Designing a minibinder for a Marinobacter ester cyclase

An arginine stands on one helix of this ester cyclase from an unclassified Marinobacter, offering a charged tip for salt bridges and a long stem for nonpolar side chains to lean on. Our starting binder, a 91-residue miniprotein, is modelled right against it. Every structure and outcome here comes from computation, with nothing measured at the bench.

The target: MIPDHVRAQLDAAYSDAQYQQIRELWKHHSISEDQRSIEGLMSTLTEDCEYVMRPSGTKWQGKVGATRFYTELLSAFPDIKFELQNIVIGPQGVYEEADVTGTLLGSWQGWRGDGQKIEFTVQIFFPWDEAAGKFRGEIIHLDYDRILARYGVCQVT

The starting binder: NEKEEDAEKVMVLLSDVLFELLKVGGDKEKAEEIVERAQKKIEEKVKHEAIKNIAEKGLAALLKSAGKQTPKEIIKKVLEIQEEILEAAEQ

Backbone model:
């Protein structure tokens, strides 16, 4: 049985104008990230946005939370680079797959950094809020267990 | 509301200060200019007293140690100030 909200997603369609709106906002978000412009990133998000890291379940609420998310990420990985591999744009939002590389300088997600180089793949869904014309946040997947096993990092409570 | 709006402003400001400080390294004069510019923005744009007080105290500490901190120490201090802002925003 398909949940009602998924059934609505299956029936969703958009105009060329809506496609361009979503595409251009995602591009602005991506450029802001490359520029390390927190203000630019926040301008693409709804006031009640939510960032979710899966499978850990960690969440960041609102723009204060989203700002903290990027502060932690970009300070831990100052040279982080996302190489886009796949992108899907629909009325539901943007889904991307990217290869990530960087040098883990500090702690991030319970990983203790000693300057080791890390490579992994992420899958990110940006839910679209049609009424606001903005993204409601990001739902981020990465292979947490494989990264822990491969790089041997430990977390301390 | 004013607390949430001011918390957002301070969170973004602190992140910007962090990344600017990391770019200038140990250049004391440039680090002081970065922090002093942020202090002026707090005074001009932040009204909620609890949020303002946290930001002012945090920036004063960053100014006092300008040019004397490692990248890891700067990151730790800014993240600690942000944590105080997050806690204050939640009451």
């Amino acid at each position: 049985m398909i949940p009602d909200h998924v059934r609505a997603q299956l029936d969703a369609a958009y105009s060329d104008a809506q496609y361009q709106q979503i595409r251009e906002l995602w591009k602005h978000h991506s450029i802001s990230e490359d520029q390390r412009s927190i203000e630019g990133l926040m301008s693409t998000l709804t006031e009640d946005c939510e960032y979710v890291m899966r499978p850990s379940g960690t969440k960041w609420q609102g723009k204060v939370g989203a700002t903290r998310f990027y502060t932690e990420l970009l300070s831990a990985f100052p040279d982080i680079k996302f190489e886009l591999q796949n992108i899907v744009i629909g009325p539901q939002g943007v889904y991307e797959e990217a290869d990530v590389t960087g040098t883990l300088l500090g702690s991030w997600q319970g990983w203790r950094g000693d300057g080791q180089k890390i490579e992994f793949t992420v899958q990110i869904f940006f839910p679209w809020d049609e009424a606001a014309g903005k993204f409601r946040g990001e739902i981020i997947h990465l292979d947490y267990d494989r990264i822990l096993a491969r790089y041997g990092v430990c977390q301390v409570t | 509301n004013e607390k949430e709006e001011d918390a957002e402003k301070v969170m973004v400001l602190l992140s910007d200060v962090l990344f600017e400080l990391l770019k200038v390294g140990g250049d004391k004069e440039k680090a002081e200019e970065i922090v002093e510019r942020a202090q002026k923005k707090i005074e001009e744009k932040v009204k909620h007293e609890a949020i303002k007080n946290i930001a002012e105290k945090g920036l004063a500490a960053l100014l006092k140690s300008a040019g004397k901190q490692t990248p890891k120490e700067i990151i730790k201090k800014v993240l600690e100030i942000q944590e105080e802002i997050l806690e204050a925003a939640e009451q």

That arginine is R68, which shares its helix with V64, T67, T71, L74 and S75. The binder's first helix lays M11, V12, S15 and F19 across this surface and the target's nearby I38. Its fourth helix surrounds R68 with L79, E83 and L86, while Q82 hydrogen-bonds to T71. Each variant makes a few swaps in the incumbent, the best binder so far.

The variant with M11R and S15P shows a large loss of predicted affinity. Binder M11 had rested on target V64, T67 and R68, and S15 had hydrogen-bonded to T71, but now no reliable pose emerges. Proline disrupts helices and arginine brings positive charge near R68, so either could contribute.

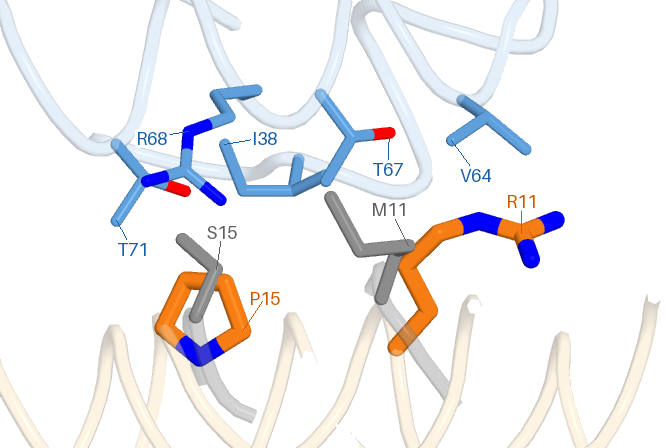
S15P and M11R near target V64, R68 and T71, with old side chains gray, new ones orange and target residues blue. The close-ups each come from a single predicted structure, whose polar contacts are dashed; the description keeps to bonds found in a majority of the models.

Set I75L, L79I and L86F against the incumbent, and the variant is predicted to bind more weakly. The binder's new L75 still meets target S75, but I79 gives up leucine's packing and backbone hydrogen bond with R68, and F86 only grazes that arginine. Isoleucine branches close to the backbone, which may cost it the necessary reach.

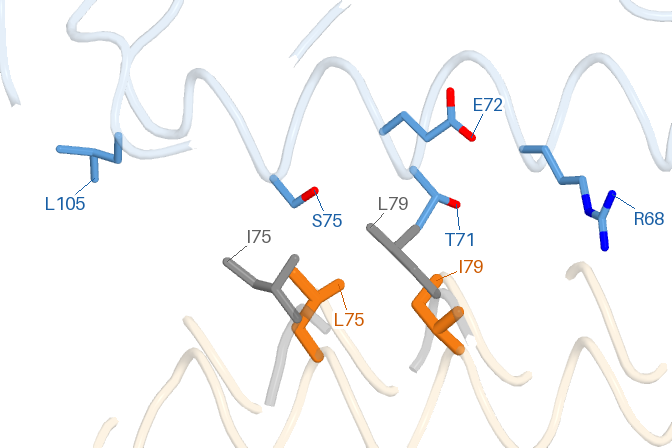
L79I and I75L beside target R68, T71 and S75.

Given E8L, D16N, L79M and E83P, the model expects diminished binding. Binder L8 removes a negative charge near target E47, N16 hydrogen-bonds to I38 and E39, and M79 keeps hold of R68. However, P83 forfeits the salt bridge to R68 and puts proline in a helix, which plausibly outweighs those benefits.

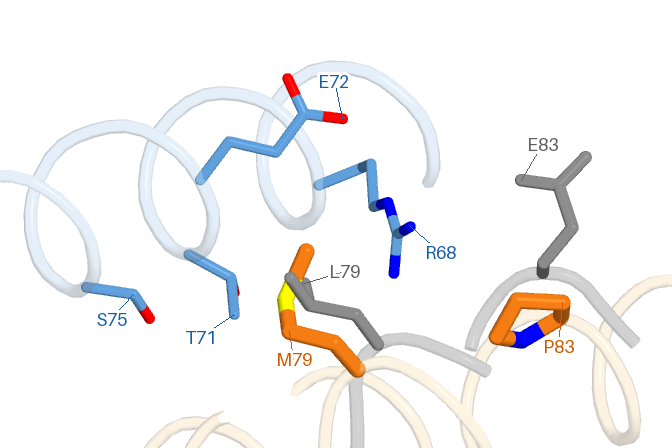
L79M and E83P beside target R68, T71 and E72.

Once E8R and F19A are introduced, the predicted interaction weakens sharply, leaving no trustworthy pose. Arginine might seem a good partner for target E47, but alanine removes the ring that covered target I38, L74 and S75. That lost nonpolar cover is the likelier culprit.

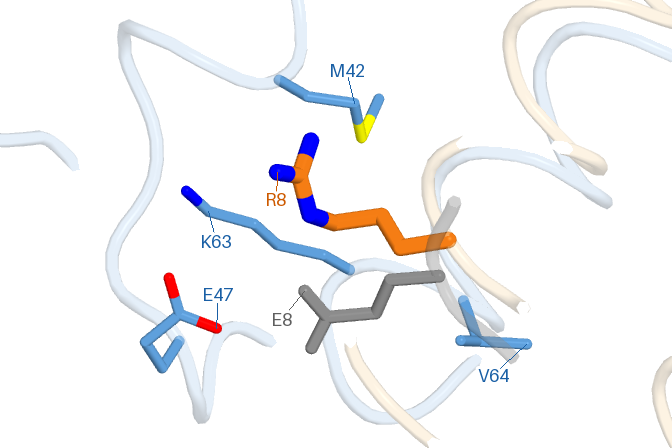
E8R near target E47, K63 and V64.

The swaps K72R and E90K bring a gain in predicted affinity, and this variant becomes the incumbent. Binder K72 only brushed a target loop, whereas arginine's broad tip hydrogen-bonds to the G113 backbone and forms a salt bridge with D114, despite R112 nearby. Position 90 has no lasting target contact either way, so R72 is the more visible explanation.

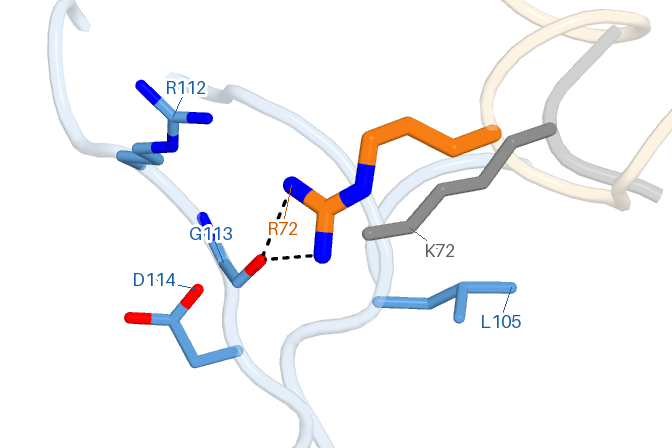
K72R beside target R112, G113 and D114.

With L18Q and F19W, the variant is expected to bind far more weakly than the incumbent. Binder L18 had lightly touched target T71 and S75, and F19 had sat against I38 and L74. No dependable pose remains, but tryptophan may be too bulky here, and glutamine makes a nonpolar position polar.

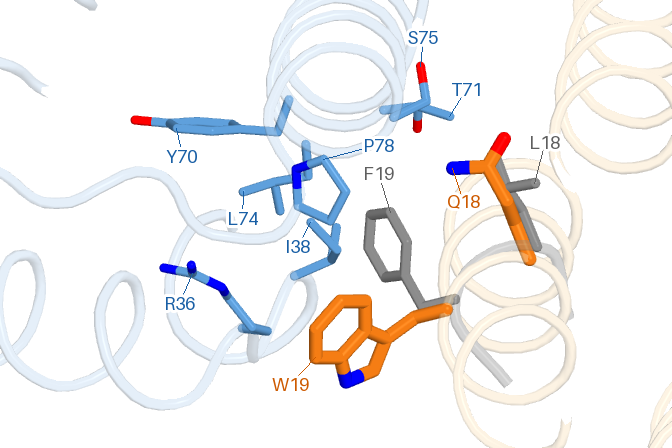
F19W and L18Q near target I38, L74 and S75.

Given S15Y, R72Y, L79I and L86F, modelled binding is greatly diminished. Binder Y15 reaches target R36, I38 and L74, and F86 lies against V64, G65 and R68. Yet F19 loses I38, Y72 drops the loop's polar contacts, and I79 lets go of R68. The large ring at 15 may gain its contacts at its neighbours' expense.

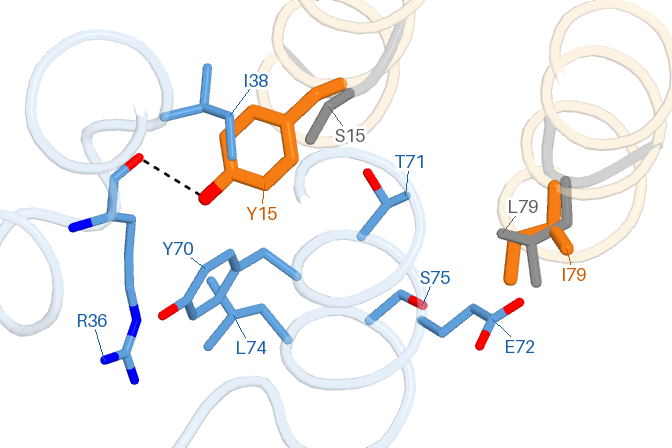
S15Y and L79I among target R36, I38, T71 and L74.

Once A7F, V12F, S15W and Q82H go in, the predicted interaction falls away steeply, with no convincing pose. Binder V12 had fitted against target I38, and both S15 and Q82 had hydrogen-bonded to T71. Three big rings on one helix face probably overcrowd the interface.

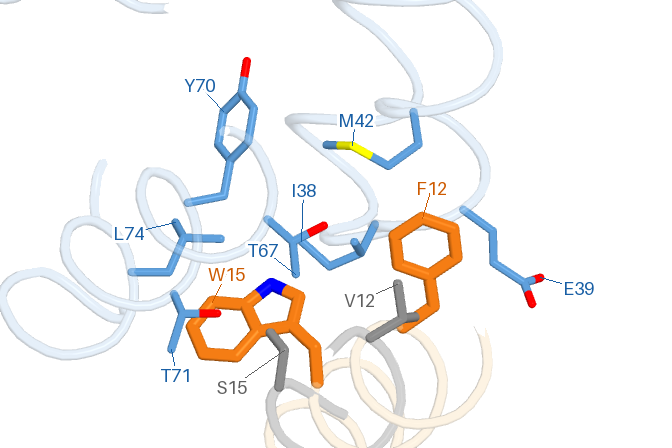
S15W and V12F near target I38, T67 and T71.

The variant with F19M, L22M, A61I and E83D gains predicted affinity and takes over as incumbent. Binder M19 keeps target I38 and L74 and adds R36, while M22 reaches S75 and P78, where leucine made no stable contact. D83 preserves the R68 salt bridge, and I61 stays off the target. Flexible methionines seem to suit this end of the site, although the swaps are not tested separately.

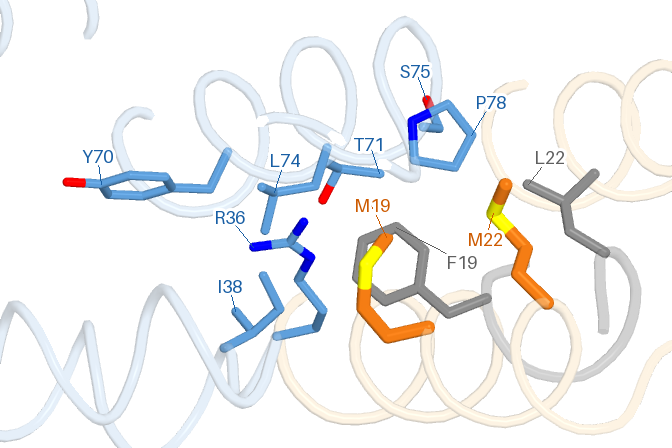
F19M and L22M against target R36, I38, L74, S75 and P78.

Compared with this incumbent, the M19V and R72K variant is predicted to bind much more weakly. Binder V19 retains only target R36, and M22 comes away from S75 and P78. R72 was by now just skimming its loop, so valine's short reach looks like the larger problem.

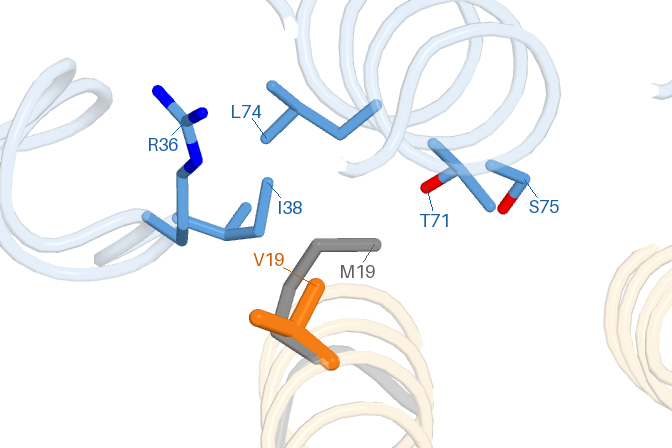
M19V near target R36, I38 and L74.

Given M11R and I75L, the model expects essentially unaltered binding, and the incumbent stays. Binder R11 makes only glancing contact with target V64 and T67, while L75 shifts from S75 to T71 and E72. Since arginine is tolerated at 11 here, proline becomes the stronger suspect in the earlier M11R and S15P variant.

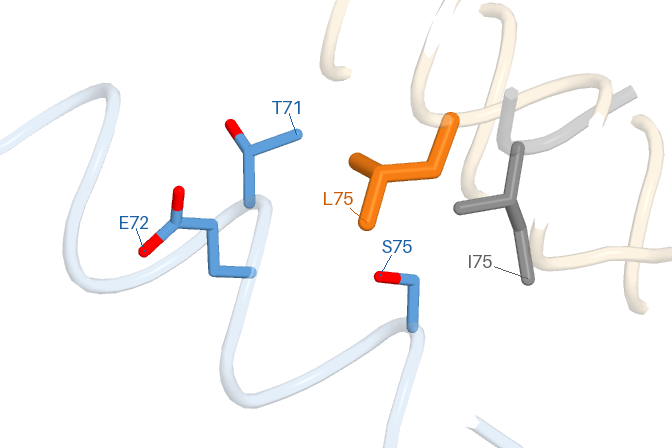
I75L beside target T71, E72 and S75.

Once A7I, S15G and E36R are introduced, the predicted interaction strengthens, giving a new incumbent. Binder I7 reaches target V64, which alanine did not, and the binder's R36 makes no persistent target contact. G15 surrenders serine's hydrogen bond to T71, yet binder L79 regains its backbone bond to R68 and its contact with T71. Removing a side chain may let the helices settle more snugly, though I7 could equally be responsible.

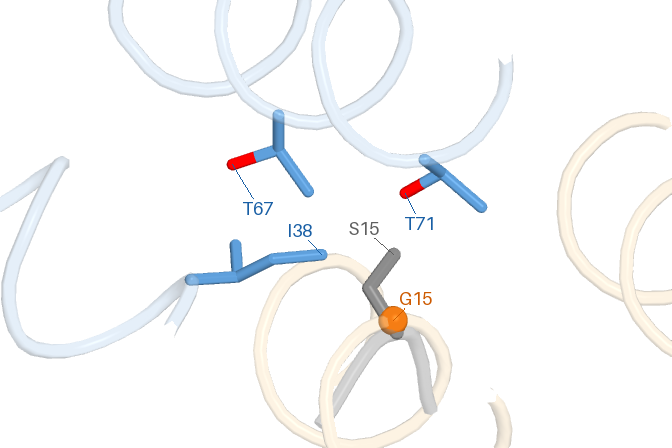
S15G facing target I38, T67 and T71.

The swaps K23P, R72K, I75A and L86F leave predicted affinity about level, so none is kept. Binder P23 loses target Q35 and R36, K72 loses a hydrogen bond to the L105 backbone, and A75 scarcely reaches S75. Meanwhile F86 settles onto V64 and R68. Either that compensates, or the lost contacts contribute little.

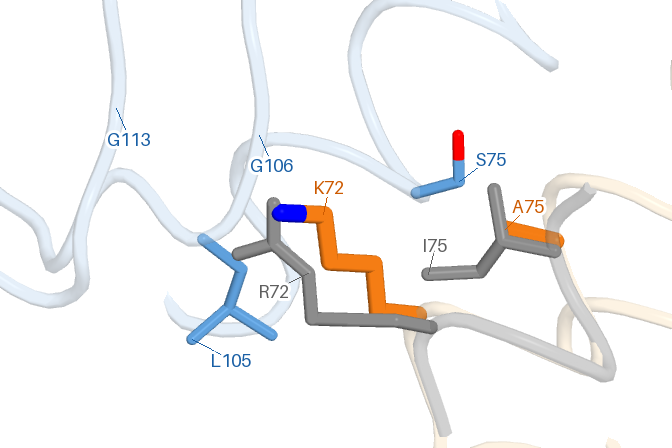
R72K and I75A near target S75, L105 and G113.

The V12T, L79V and Q82S variant is expected to bind far more weakly than the incumbent. Binder T12 holds target I38 and E39 but loses T67, and V79 falls short of leucine's contacts with R68 and T71. S82 trades its hydrogen bond to T71 for one to R68. Together, the swaps leave T71 poorly covered, a plausible cause.

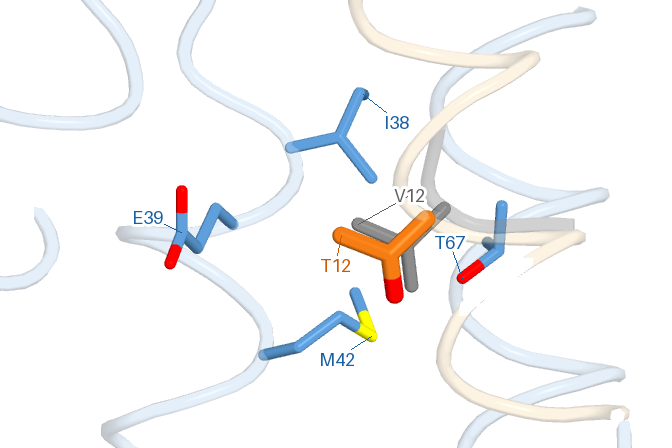
V12T beside target I38, E39 and T67.

Given D16Y, L18M, M22K and L79P, modelled binding is severely diminished, and no credible pose is found. Binder D16 had hydrogen-bonded to the target backbone at I38 and E39, while L18 and M22 had covered S75. A charge at 22 and a helix-breaking proline facing R68 are both suspects.

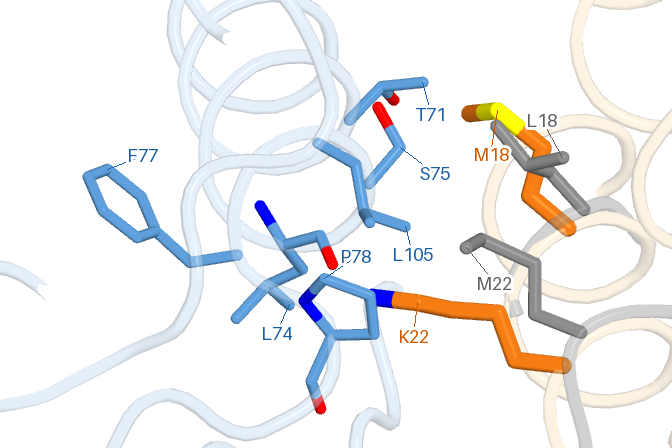
M22K and L18M near target L74, S75 and P78, with the variant laid onto the incumbent's pose.

Once E8Q and D83S are introduced, the predicted interaction persists largely unchanged, and the incumbent holds. Binder Q8 removes the like charge near target E47 and adds contact with V64, while S83 replaces the R68 salt bridge with a hydrogen bond. The effects may cancel, or both may be small.

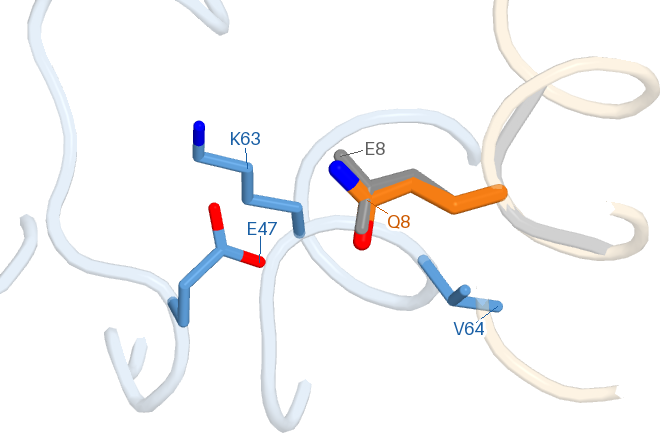
E8Q near target E47, K63 and V64.

The best design overall therefore carries A7I, S15G, F19M, L22M, E36R, A61I, K72R, E83D and E90K. Its modelled interface is confident, and its predicted binding is far better than the start's.

The final binder: NEKEEDIEKVMVLLGDVLMELMKVGGDKEKAEEIVRRAQKKIEEKVKHEAIKNIAEKGLAILLKSAGKQTPREIIKKVLEIQDEILEAAKQ

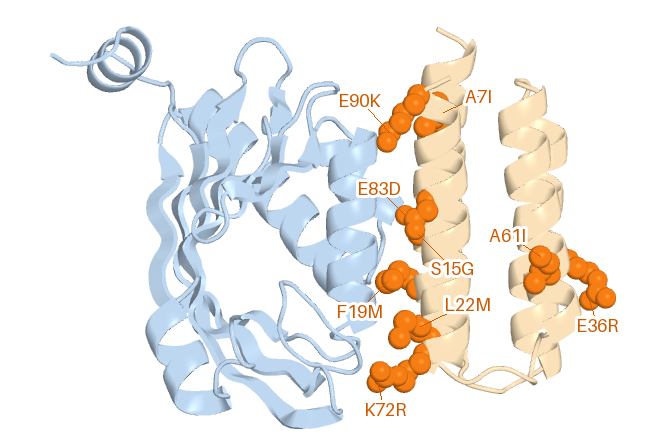
The final complex, with the target pale blue, the binder pale orange and side chains that differ from the start as orange spheres.

For this target, the predictions favor a closely fitting, largely nonpolar first helix. Binder position 19 wants a long, flexible side chain over target I38 and L74, with another methionine at 22 reaching S75 and P78. Position 15 does best small, I7 and V12 supply modest nonpolar contacts with target V64 and I38, and D16 bonds to the target backbone.

On the binder's fourth helix, the predictions favor leucine at 79 against target R68 and T71, since every variant replacing it loses ground. They also favor keeping Q82 on T71 and an acid or other hydrogen-bonding partner for R68 at 83. Arginine at 72 may help at the target loop, while 11, 75 and 86 appear more forgiving.

What they disfavor is a ring at 15, alanine, valine or tryptophan at 19, and proline at 15, 79 or 83. Because the swaps always come in groups, these preferences remain inferences from the pattern across variants.